# Side-chain changes in a minibinder against a putative polysaccharide deacetylase

The target is a putative polysaccharide deacetylase family protein from Desulfovibrionaceae.

Target sequence: MENGTTTYEGWIYGIGEWQYSKISKLLKSAFPDVSYEYLDDNTGTVWISGPSPMFEEDEDNLLATFDLVADQIIESGKGVLLSKKWDNHGSVELKSYEFGSKTWTQKDFQLGA

Starting minibinder: VRYRSGDIVYEFEPLGDEVQLTIRIYNRNADGGIDEYEFTMEIPPAAARSIARHLRRLARRRR

The predicted pose of the binder on its target:
Amino acid sequence: MENGTTTYEGWIYGIGEWQYSKISKLLKSAFPDVSYEYLDDNTGTVWISGPSPMFEEDEDNLLATFDLVADQIIESGKGVLLSKKWDNHGSVELKSYEFGSKTWTQKDFQLGA
Amino acid sequence: VRYRSGDIVYEFEPLGDEVQLTIRIYNRNADGGIDEYEFTMEIPPAAARSIARHLRRLARRRR
């Protein structure tokens, strides 16, 4: 893990098996650790972690991927994906991406300041 | 019940028929104090158990 590398950690509840099948290849190509667990009521949880070279310096691709994931979340679904990035000055950028059905929002935080 | 992954703390607390999940992110400010940011959401118990399982697996791999 070096400066400038962004790492992700998070989970999303409310994605069924069929919905997950639509995004699983993209997610597994984007993150080193992705797992899915089927739950009752034809829904499940997705776990995501690790750095994502696919999204390095390609924010448009990141946001488009989040749109696709959010589209698969049921009305009662929720999730959060946290990202952490070191800069060249020893500071850490922390962002949260809060997911809901067909939507996500972003919050930015600066650690070390 | 609490689980920690680096600077992030996950706390699960029963709330009626659901589980309240609180996610806290700790930030050390320049004065040496600690700020925290938190998310709170309510999820079904099965989802909470699934998330907790993943957090326990992650903690074991970080030894």
């Amino acid at each position: 893990m070096e400066n400038g590398t962004t790492t992700y950690e998070g989970w999303i509840y409310g994605i069924g098996e069929w919905q997950y099948s639509k995004i699983s290849k993209l997610l597994k190509s984007a993150f080193p650790d992705v797992s899915y667990e089927y739950l009752d009521d034809n829904t499940g949880t997705v776990w995501i972690s690790g750095p994502s070279p696919m999204f390095e310096e390609d924010e448009d691709n990141l946001l488009a991927t989040f749109d696709l994931v959010a589209d698969q979340i049921i009305e009662s679904g929720k999730g959060v994906l946290l990202s952490k990035k070191w800069d060249n000055h020893g500071s850490v950028e922390l962002k949260s991406y809060e997911f809901g059905s067909k939507t996500w929002t972003q919050k930015d935080f600066q650690l070390g300041a | 019940v609490r689980y920690r992954s680096g600077d992030i703390v996950y706390e699960f607390e029963p709330l009626g028929d659901e589980v309240q999940l609180t996610i806290r992110i700790y930030n050390r400010n320049a004065d040496g104090g600690i700020d925290e940011y938190e998310f709170t959401m309510e999820i079904p118990p099965a989802a909470a158990r699934s998330i907790a399982r993943h957090l326990r697996r992650l903690a074991r791999r970080r030894r």

All structures and binding outcomes described here are computed, not measured.

## The helix and the neighbouring strands

In the first trial, Tyr37→Arg + Ala46→Met + Ile51→Gly is predicted to impair binding relative to the starting design, which remains the reference, the best design so far. On the binder's fourth strand, Arg37 retains the tyrosine's contact with target Phe109 and adds Gln110. In the helix, Met46 reaches target Leu39 and Asp40, but Gly51 gives up the isoleucine's packing against target Trp11. Removing that side chain may leave a cavity and destabilize the helix, although the three mutations are not separated.

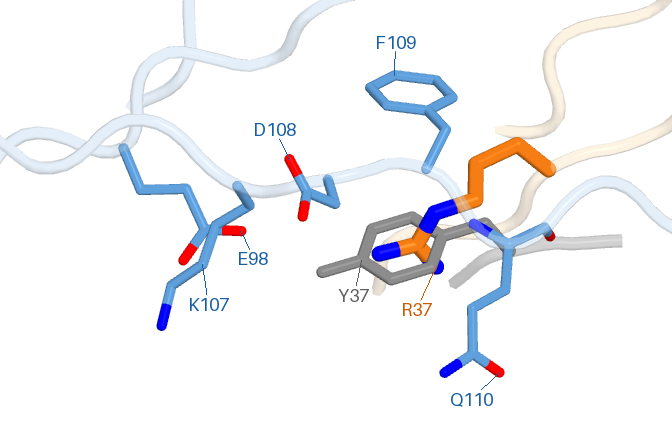
Tyr37→Arg near target Phe109 and Gln110, with the old side chain in gray, the new one in orange and target residues in blue. These views use one predicted model apiece and draw its polar contacts as dashes; the description keeps to bonds found in a majority of the models.

Leu58→Tyr leaves predicted binding about the same and is not retained. Late in the binder's helix, the leucine lies against target Trp47, whereas the tyrosine forms a hydrogen bond with target Ser49. One interaction appears to compensate for the other.

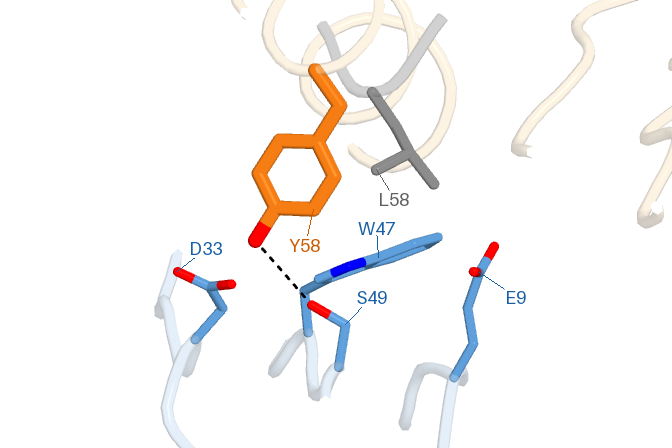
Leu58→Tyr with target Trp47 and Ser49.

Predicted binding is also little changed by Ser50→Ala, so the serine stays. Its hydroxyl, in the binder's helix, hydrogen-bonds to target Glu37 and Thr45, while the alanine instead packs against target Leu39. These bonds may contribute little net energy, since the same polar groups can bond to water when the proteins are apart.

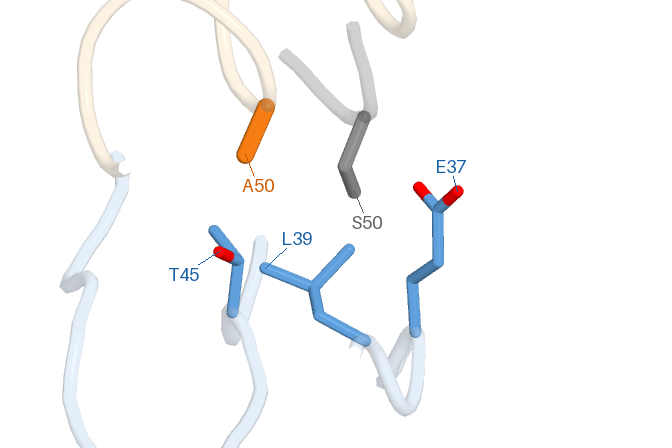
Ser50→Ala with target Glu37, Leu39 and Thr45.

Asp7→Thr + Phe39→Met + Ile51→Phe has no clear effect on predicted binding and is set aside. Binder loop residue 7 loses a marginal contact with target Lys84. On the fourth strand, Met39 keeps the phenylalanine's contacts with target Val80 and Glu98 but not Ser96. Phe51 still meets target Trp11 and extends to Tyr13 and Thr45, suggesting room for a larger hydrophobic group, though the combination brings no net benefit.

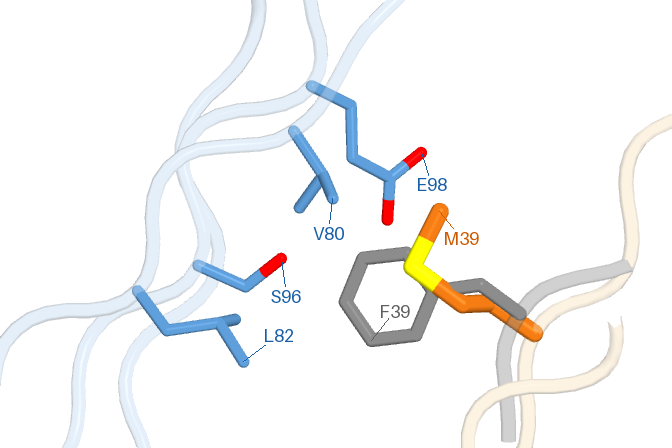
Phe39→Met with target Val80, Leu82, Ser96 and Glu98.

## The third strand and the interface margins

With Leu21→Tyr + Asn27→Tyr, predicted binding is comparable to that of the reference, which is kept. Both positions lie on the binder's third strand. Tyr21 only grazes target Trp11, against which the leucine packs. Asn27 contacts target Leu111 and hydrogen-bonds to the Gly112 backbone, while Tyr27 drops that bond and spreads over Leu94, Phe109 and Leu111. The binder shifts on the target, and gains at one site may offset losses at the other.

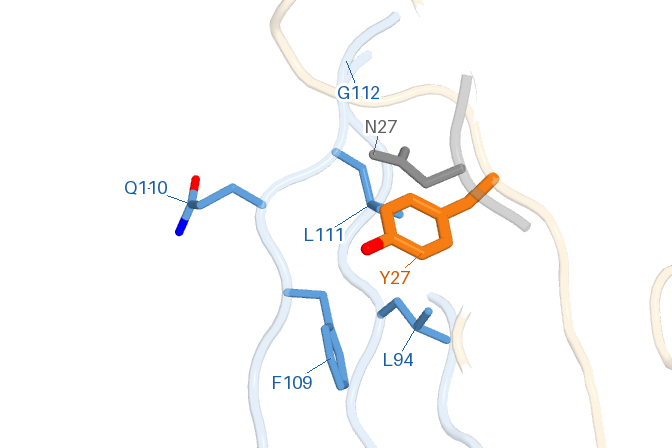
Asn27→Tyr with target Leu94, Phe109, Leu111 and Gly112.

The helix pair Leu55→Met + Leu58→Ile is predicted to be neutral and is not adopted. Both leucines rest on target Trp47. Met55 preserves this contact, but Ile58 has no consistent partner. Together with the earlier tyrosine substitution, this suggests that contact between binder position 58 and the tryptophan is dispensable.

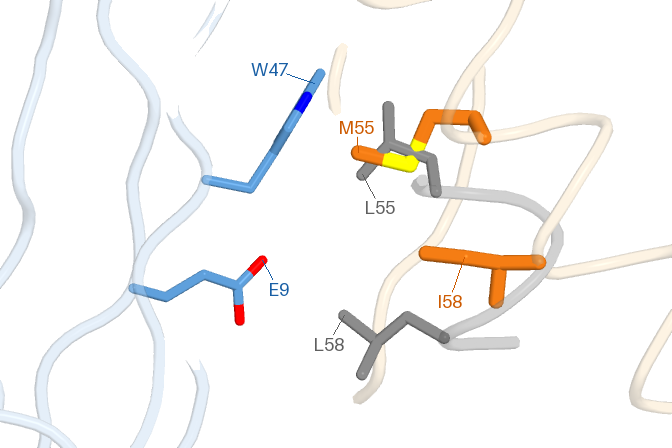
Leu55→Met + Leu58→Ile with target Glu9 and Trp47.

Asp7→Asn + Arg61→Ala likewise makes little difference to predicted binding, and the reference stands. In the binder's loop, Asn7 hydrogen-bonds to target Lys84, which the aspartate only brushes. Near the end of the helix, neither Arg61 nor Ala61 makes a persistent contact. A new hydrogen bond at the margin, probably competing with water, may be worth little.

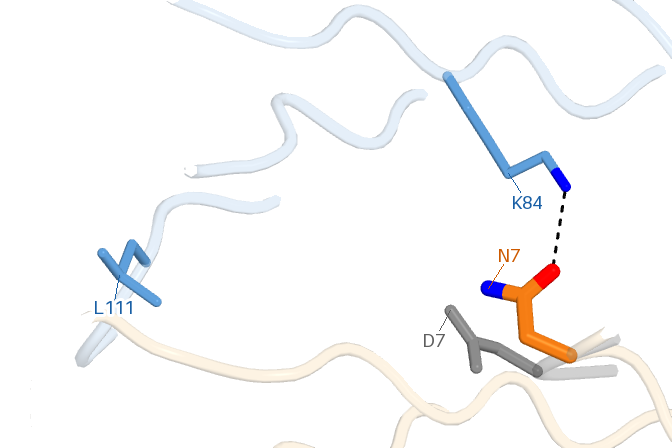
Asp7→Asn with target Lys84 and Leu111.

Predicted binding holds level with Ile8→Val + Asn27→Glu + Tyr37→Arg, and none is carried forward. The shorter Val8, on the binder's second strand, largely withdraws from target Leu82. Glu27 exchanges the asparagine's contacts with target Leu111 and Gly112 for Val92, while Arg37 touches target Leu94 as well as Phe109. Because Arg37 is tolerated here, it is less likely to be the sole cause of the loss in the first trial.

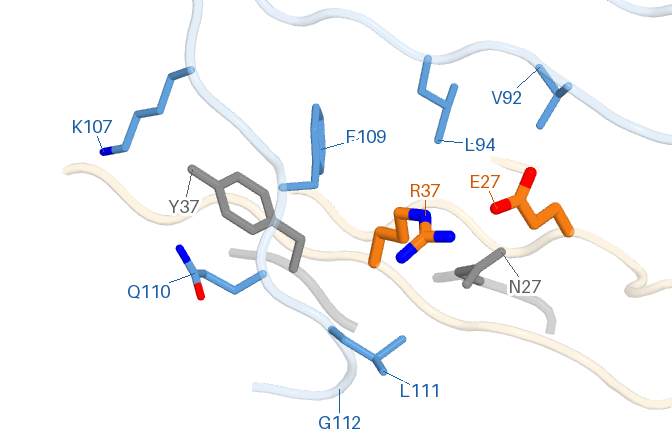
Tyr37→Arg + Asn27→Glu with target Val92, Leu94, Phe109, Leu111 and Gly112.

## The fourth strand and the helix face

Met41→Glu is predicted to improve binding and becomes the reference. The methionine, on the binder's fourth strand, packs against target Trp11 and Lys78. Glutamate keeps these contacts, adds Val80 and forms a salt bridge with Lys78, while binder Ile43 also comes against Trp11. The likely explanation is that glutamate's methylene groups preserve packing while its carboxylate complements the lysine. This apparently outweighs any repulsion from nearby target Glu98.

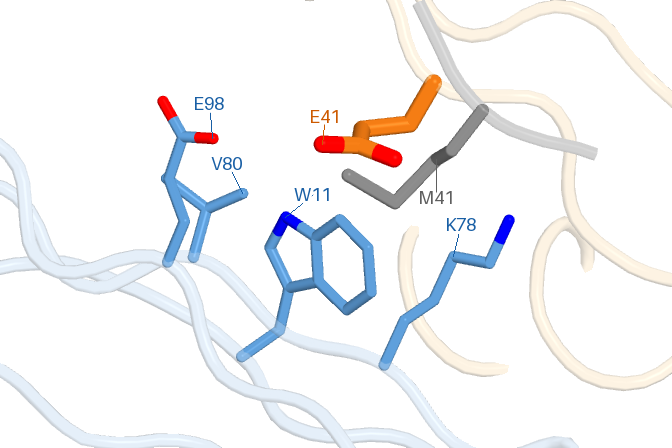
Met41→Glu with target Trp11, Lys78, Val80 and Glu98.

Tyr10→His + Asp35→Ile + Phe39→Leu neither improves nor impairs predicted binding and is dropped. His10, on the binder's second strand, lacks the tyrosine's hydrogen bond to target Glu9, and binder Ser5 loses its bond to the same residue. Ile35, on the fourth strand, gives up a faint contact with target Gly112. Leu39 stays on target Val80 but trades Leu82 for Glu98. New contacts elsewhere, including a hydrogen bond from binder Tyr37 to Glu98, may compensate.

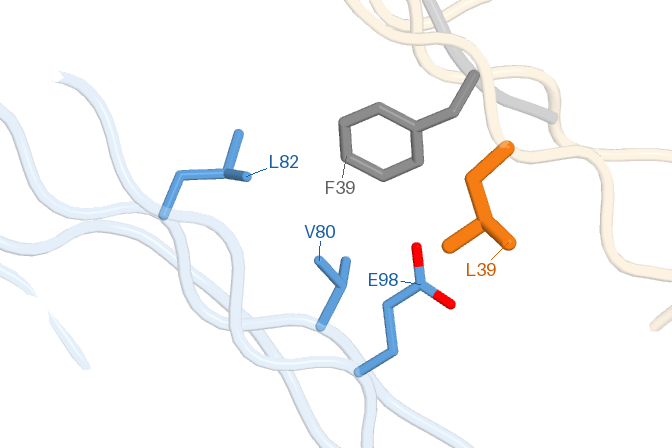
Phe39→Leu with target Val80, Leu82 and Glu98.

Predicted binding is weaker with Ser5→Lys + Asp35→Leu + His54→Ile, which is rejected. On the binder's first strand, Lys5 replaces a hydrogen bond to target Glu9 with a salt bridge and reaches Trp47, while Leu35 has no stable partner. In the helix, Ile54 stays on target Trp47 and touches Glu37 but cannot reproduce the histidine's hydrogen bond to Ser35. The binder moves, and its Glu41 and Ile43 leave target Trp11. These losses may outweigh the new salt bridge, but no single mutation can be blamed.

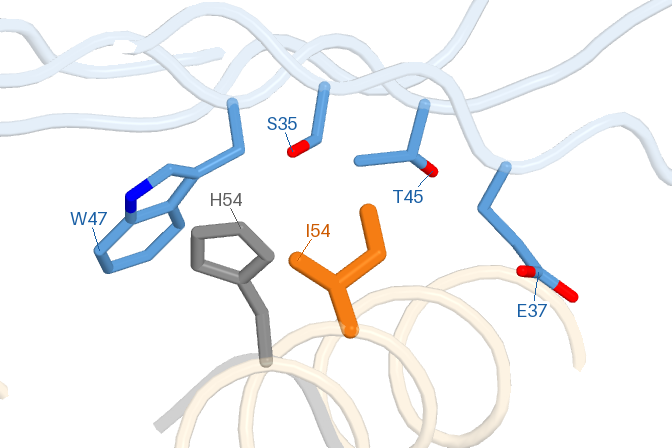
His54→Ile with target Ser35, Glu37, Thr45 and Trp47.

Asn27→Leu + Glu42→His + His54→Asn is predicted to boost binding, and all three join Glu41 in the reference. Asn27, which in the Glu41 design lies against target Val92, gives way to a leucine that also reaches Leu94, a reasonable match for this nonpolar patch. His42 preserves the fourth strand's backbone hydrogen bond to target Lys78. Asn54 keeps both the bond to target Ser35 and the contact with Trp47, and binder Arg57 gains a salt bridge to target Asp33. Added packing without loss of hydrogen bonds could explain the gain, though the individual contributions are unresolved.

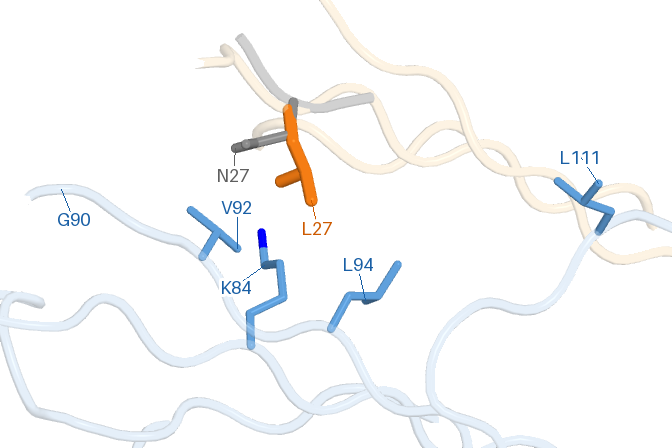
Asn27→Leu with target Val92, Leu94 and Leu111.

Ile43→Leu + Ile51→Val produces no appreciable change in predicted binding and is not kept. At the end of the binder's fourth strand, Leu43 retains target Trp11 and Lys78 and adds Tyr13. In the helix, Val51 still packs against Trp11. This aromatic surface seems to accept several hydrophobic shapes.

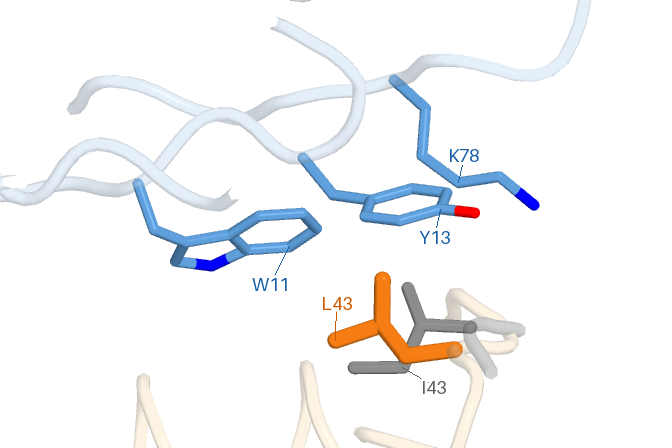
Ile43→Leu with target Trp11, Tyr13 and Lys78.

Ser5→Ala + Glu41→Gln is predicted to diminish binding sharply, so both are discarded. Ala5 cannot hydrogen-bond to target Glu9. Gln41 remains on target Trp11 but leaves Lys78 and bonds to the Gly79 backbone, while binder Ile43 loses both Trp11 and Lys78. Glutamine resembles glutamate in size but is neutral, so the result fits the earlier advantage of glutamate over methionine and points to a role for charge. The accompanying serine mutation may also contribute.

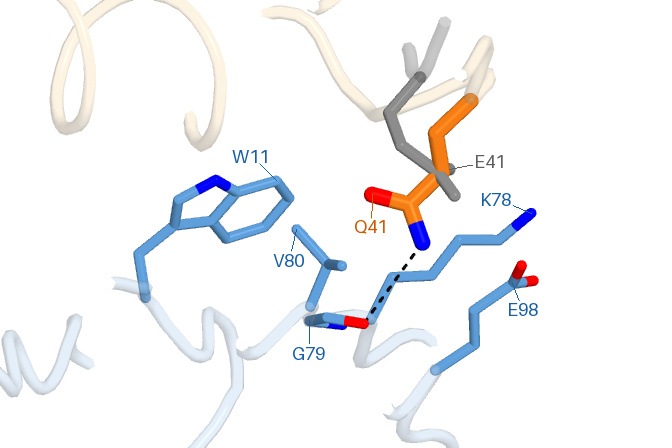
Glu41→Gln with target Trp11, Lys78, Gly79 and Glu98.

## The helix, loops and sheet edges

Ser50→Ala, repeated in the current reference, again leaves predicted binding essentially unchanged and is not retained. The alanine loses the hydrogen bond to target Glu37 but packs against both Glu37 and Thr45. Agreement across two backgrounds suggests that this helix position does not need a hydroxyl.

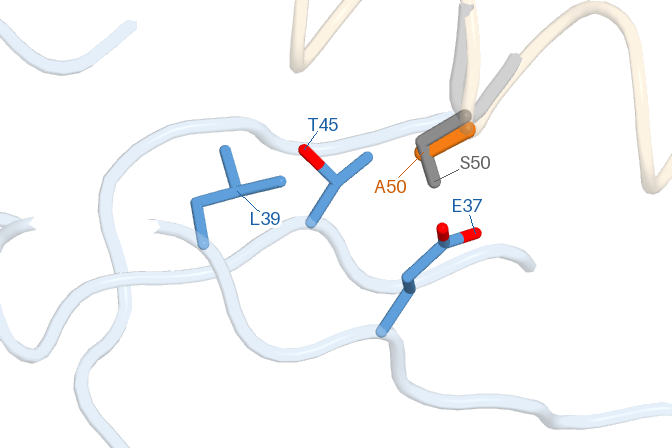
Ser50→Ala with target Glu37, Leu39 and Thr45.

Ala30→Pro is similarly neutral for predicted binding, and the alanine stays. It sits in the loop between the binder's third and fourth strands, without a lasting target contact, and proline only skims target Ser91. Any stiffening of the loop brings no evident advantage.

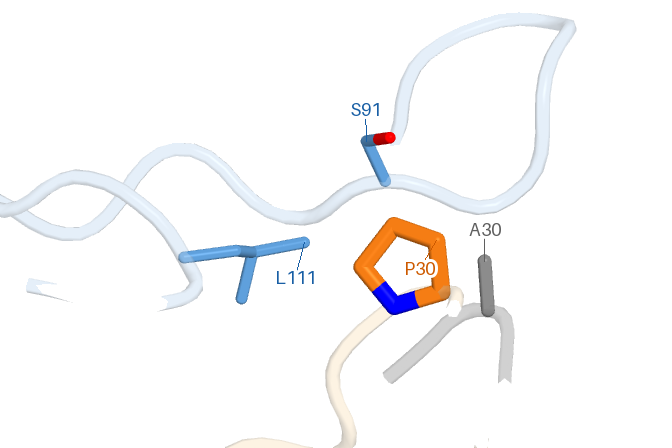
Ala30→Pro with target Ser91 and Leu111.

Predicted binding is far weaker with Tyr10→Phe + Leu55→Phe + Arg57→Ala, and the reference is unchanged. In the reference, binder Tyr10 hydrogen-bonds to target Glu9, Leu55 packs against target Trp47 and Arg57 pairs with target Asp33. The mutations remove the hydroxyl and the positive charge and enlarge residue 55. No reliable bound arrangement emerges, so the new contacts cannot be described. Since an earlier design with His10 tolerates losing the Glu9 bond, that loss alone is an unlikely explanation.

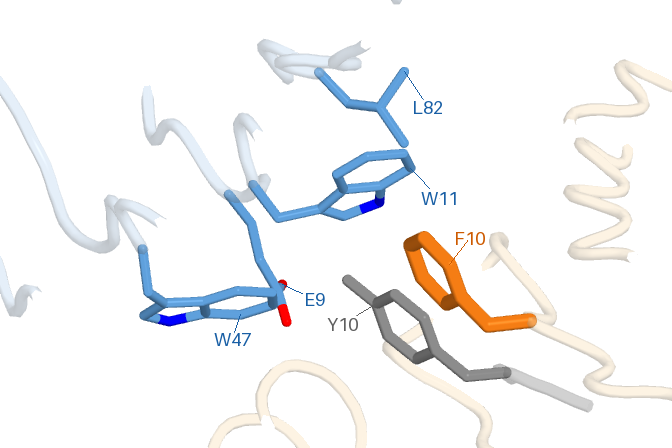
Tyr10→Phe with target Glu9, Trp11 and Trp47.

Glu38→Trp + Pro44→Phe is predicted to impair binding and is abandoned. On the binder's fourth strand, Glu38 has no regular partner, whereas Trp38 packs against target Gln110 and forms a hydrogen bond with it between backbones. In the loop before the helix, Phe44 keeps the proline's contact with target Tyr13 and adds Ser76. However, binder Ile25 loses target Leu82, Glu41 loses Trp11 and Ile43 loses Lys78. The bulky additions may gain peripheral contacts at the expense of the existing fit.

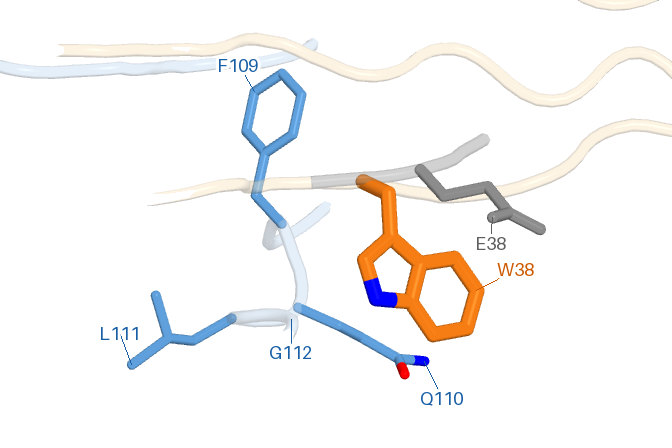
Glu38→Trp with target Phe109, Gln110 and Leu111.

Gln20→Arg + Ile25→Met is predicted to improve binding greatly and becomes the reference. Both positions lie on the binder's third strand, and neither residue at position 20 contacts the target consistently. Ile25 packs against target Leu82 and Leu94, whereas the longer, unbranched methionine reaches Lys84, Trp86 and Leu111. Binder Asp7 and Leu27 also settle against Trp86, and Ile8 against Lys84, although some contacts lapse, including that of Leu27 with Leu94 and Glu41 with Trp11. The new cluster around Trp86 is a plausible source of the gain, but an indirect or electrostatic effect of Arg20 cannot be excluded.

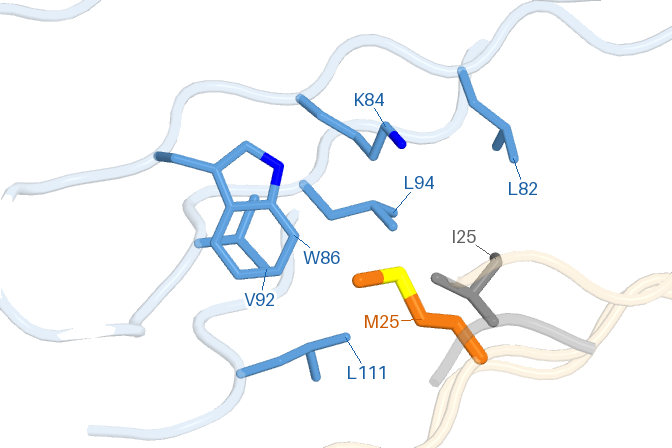
Ile25→Met with target Leu82, Lys84, Trp86, Leu94 and Leu111.

## The complete interface

This last reference is the best design overall, carrying Gln20→Arg + Ile25→Met + Asn27→Leu + Met41→Glu + Glu42→His + His54→Asn. Its interface is modelled with confidence, and its predicted binding is far stronger than that of the starting design.

Final minibinder: VRYRSGDIVYEFEPLGDEVRLTIRMYLRNADGGIDEYEFTEHIPPAAARSIARNLRRLARRRR

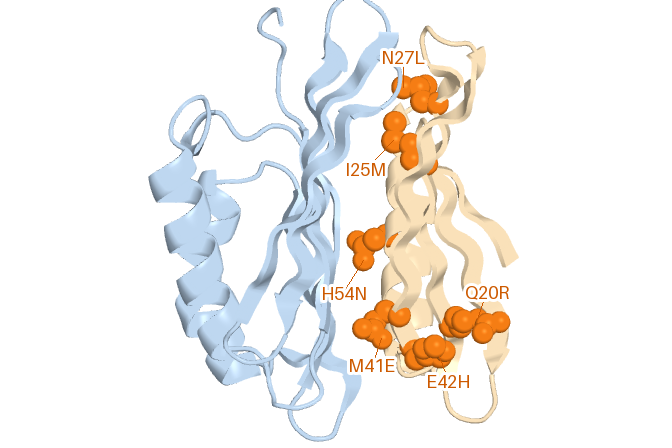
The final complex, with the target in pale blue, the binder in pale orange and side chains that differ from the start as orange spheres.

The predictions favor a binder that covers the target's aromatic and aliphatic surfaces with well-fitted hydrophobic side chains. Binder Met25 and Leu27 engage target Trp86 and Leu111, with Tyr37 and Phe39 covering the neighbouring strands. Binder Leu21, Ile43 and Ile51 surround target Trp11, and Leu55 rests on Trp47. Moderate changes of shape are tolerated at positions 39, 43 and 51.

Among polar residues, the clearest preference is for glutamate at binder position 41, opposite target Lys78, the only gain traced to a single mutation. The favored design also has a side chain at 54 that can hydrogen-bond to target Ser35, an arginine at 57 opposite target Asp33, and hydroxyls at 5 and 10 facing target Glu9, although none is tested alone. Binder positions 30, 50 and 58 appear permissive.

The predictions argue against neutralizing position 41 and, less directly because the mutations come in groups, against glycine at 51, isoleucine at 54, phenylalanine at 55 combined with loss of Arg57, and bulky aromatics at 38 and 44. Extra contacts at the margin are not favored when they cost packing around target Trp11 and Lys78 and offer nothing like the cluster at Trp86 in return.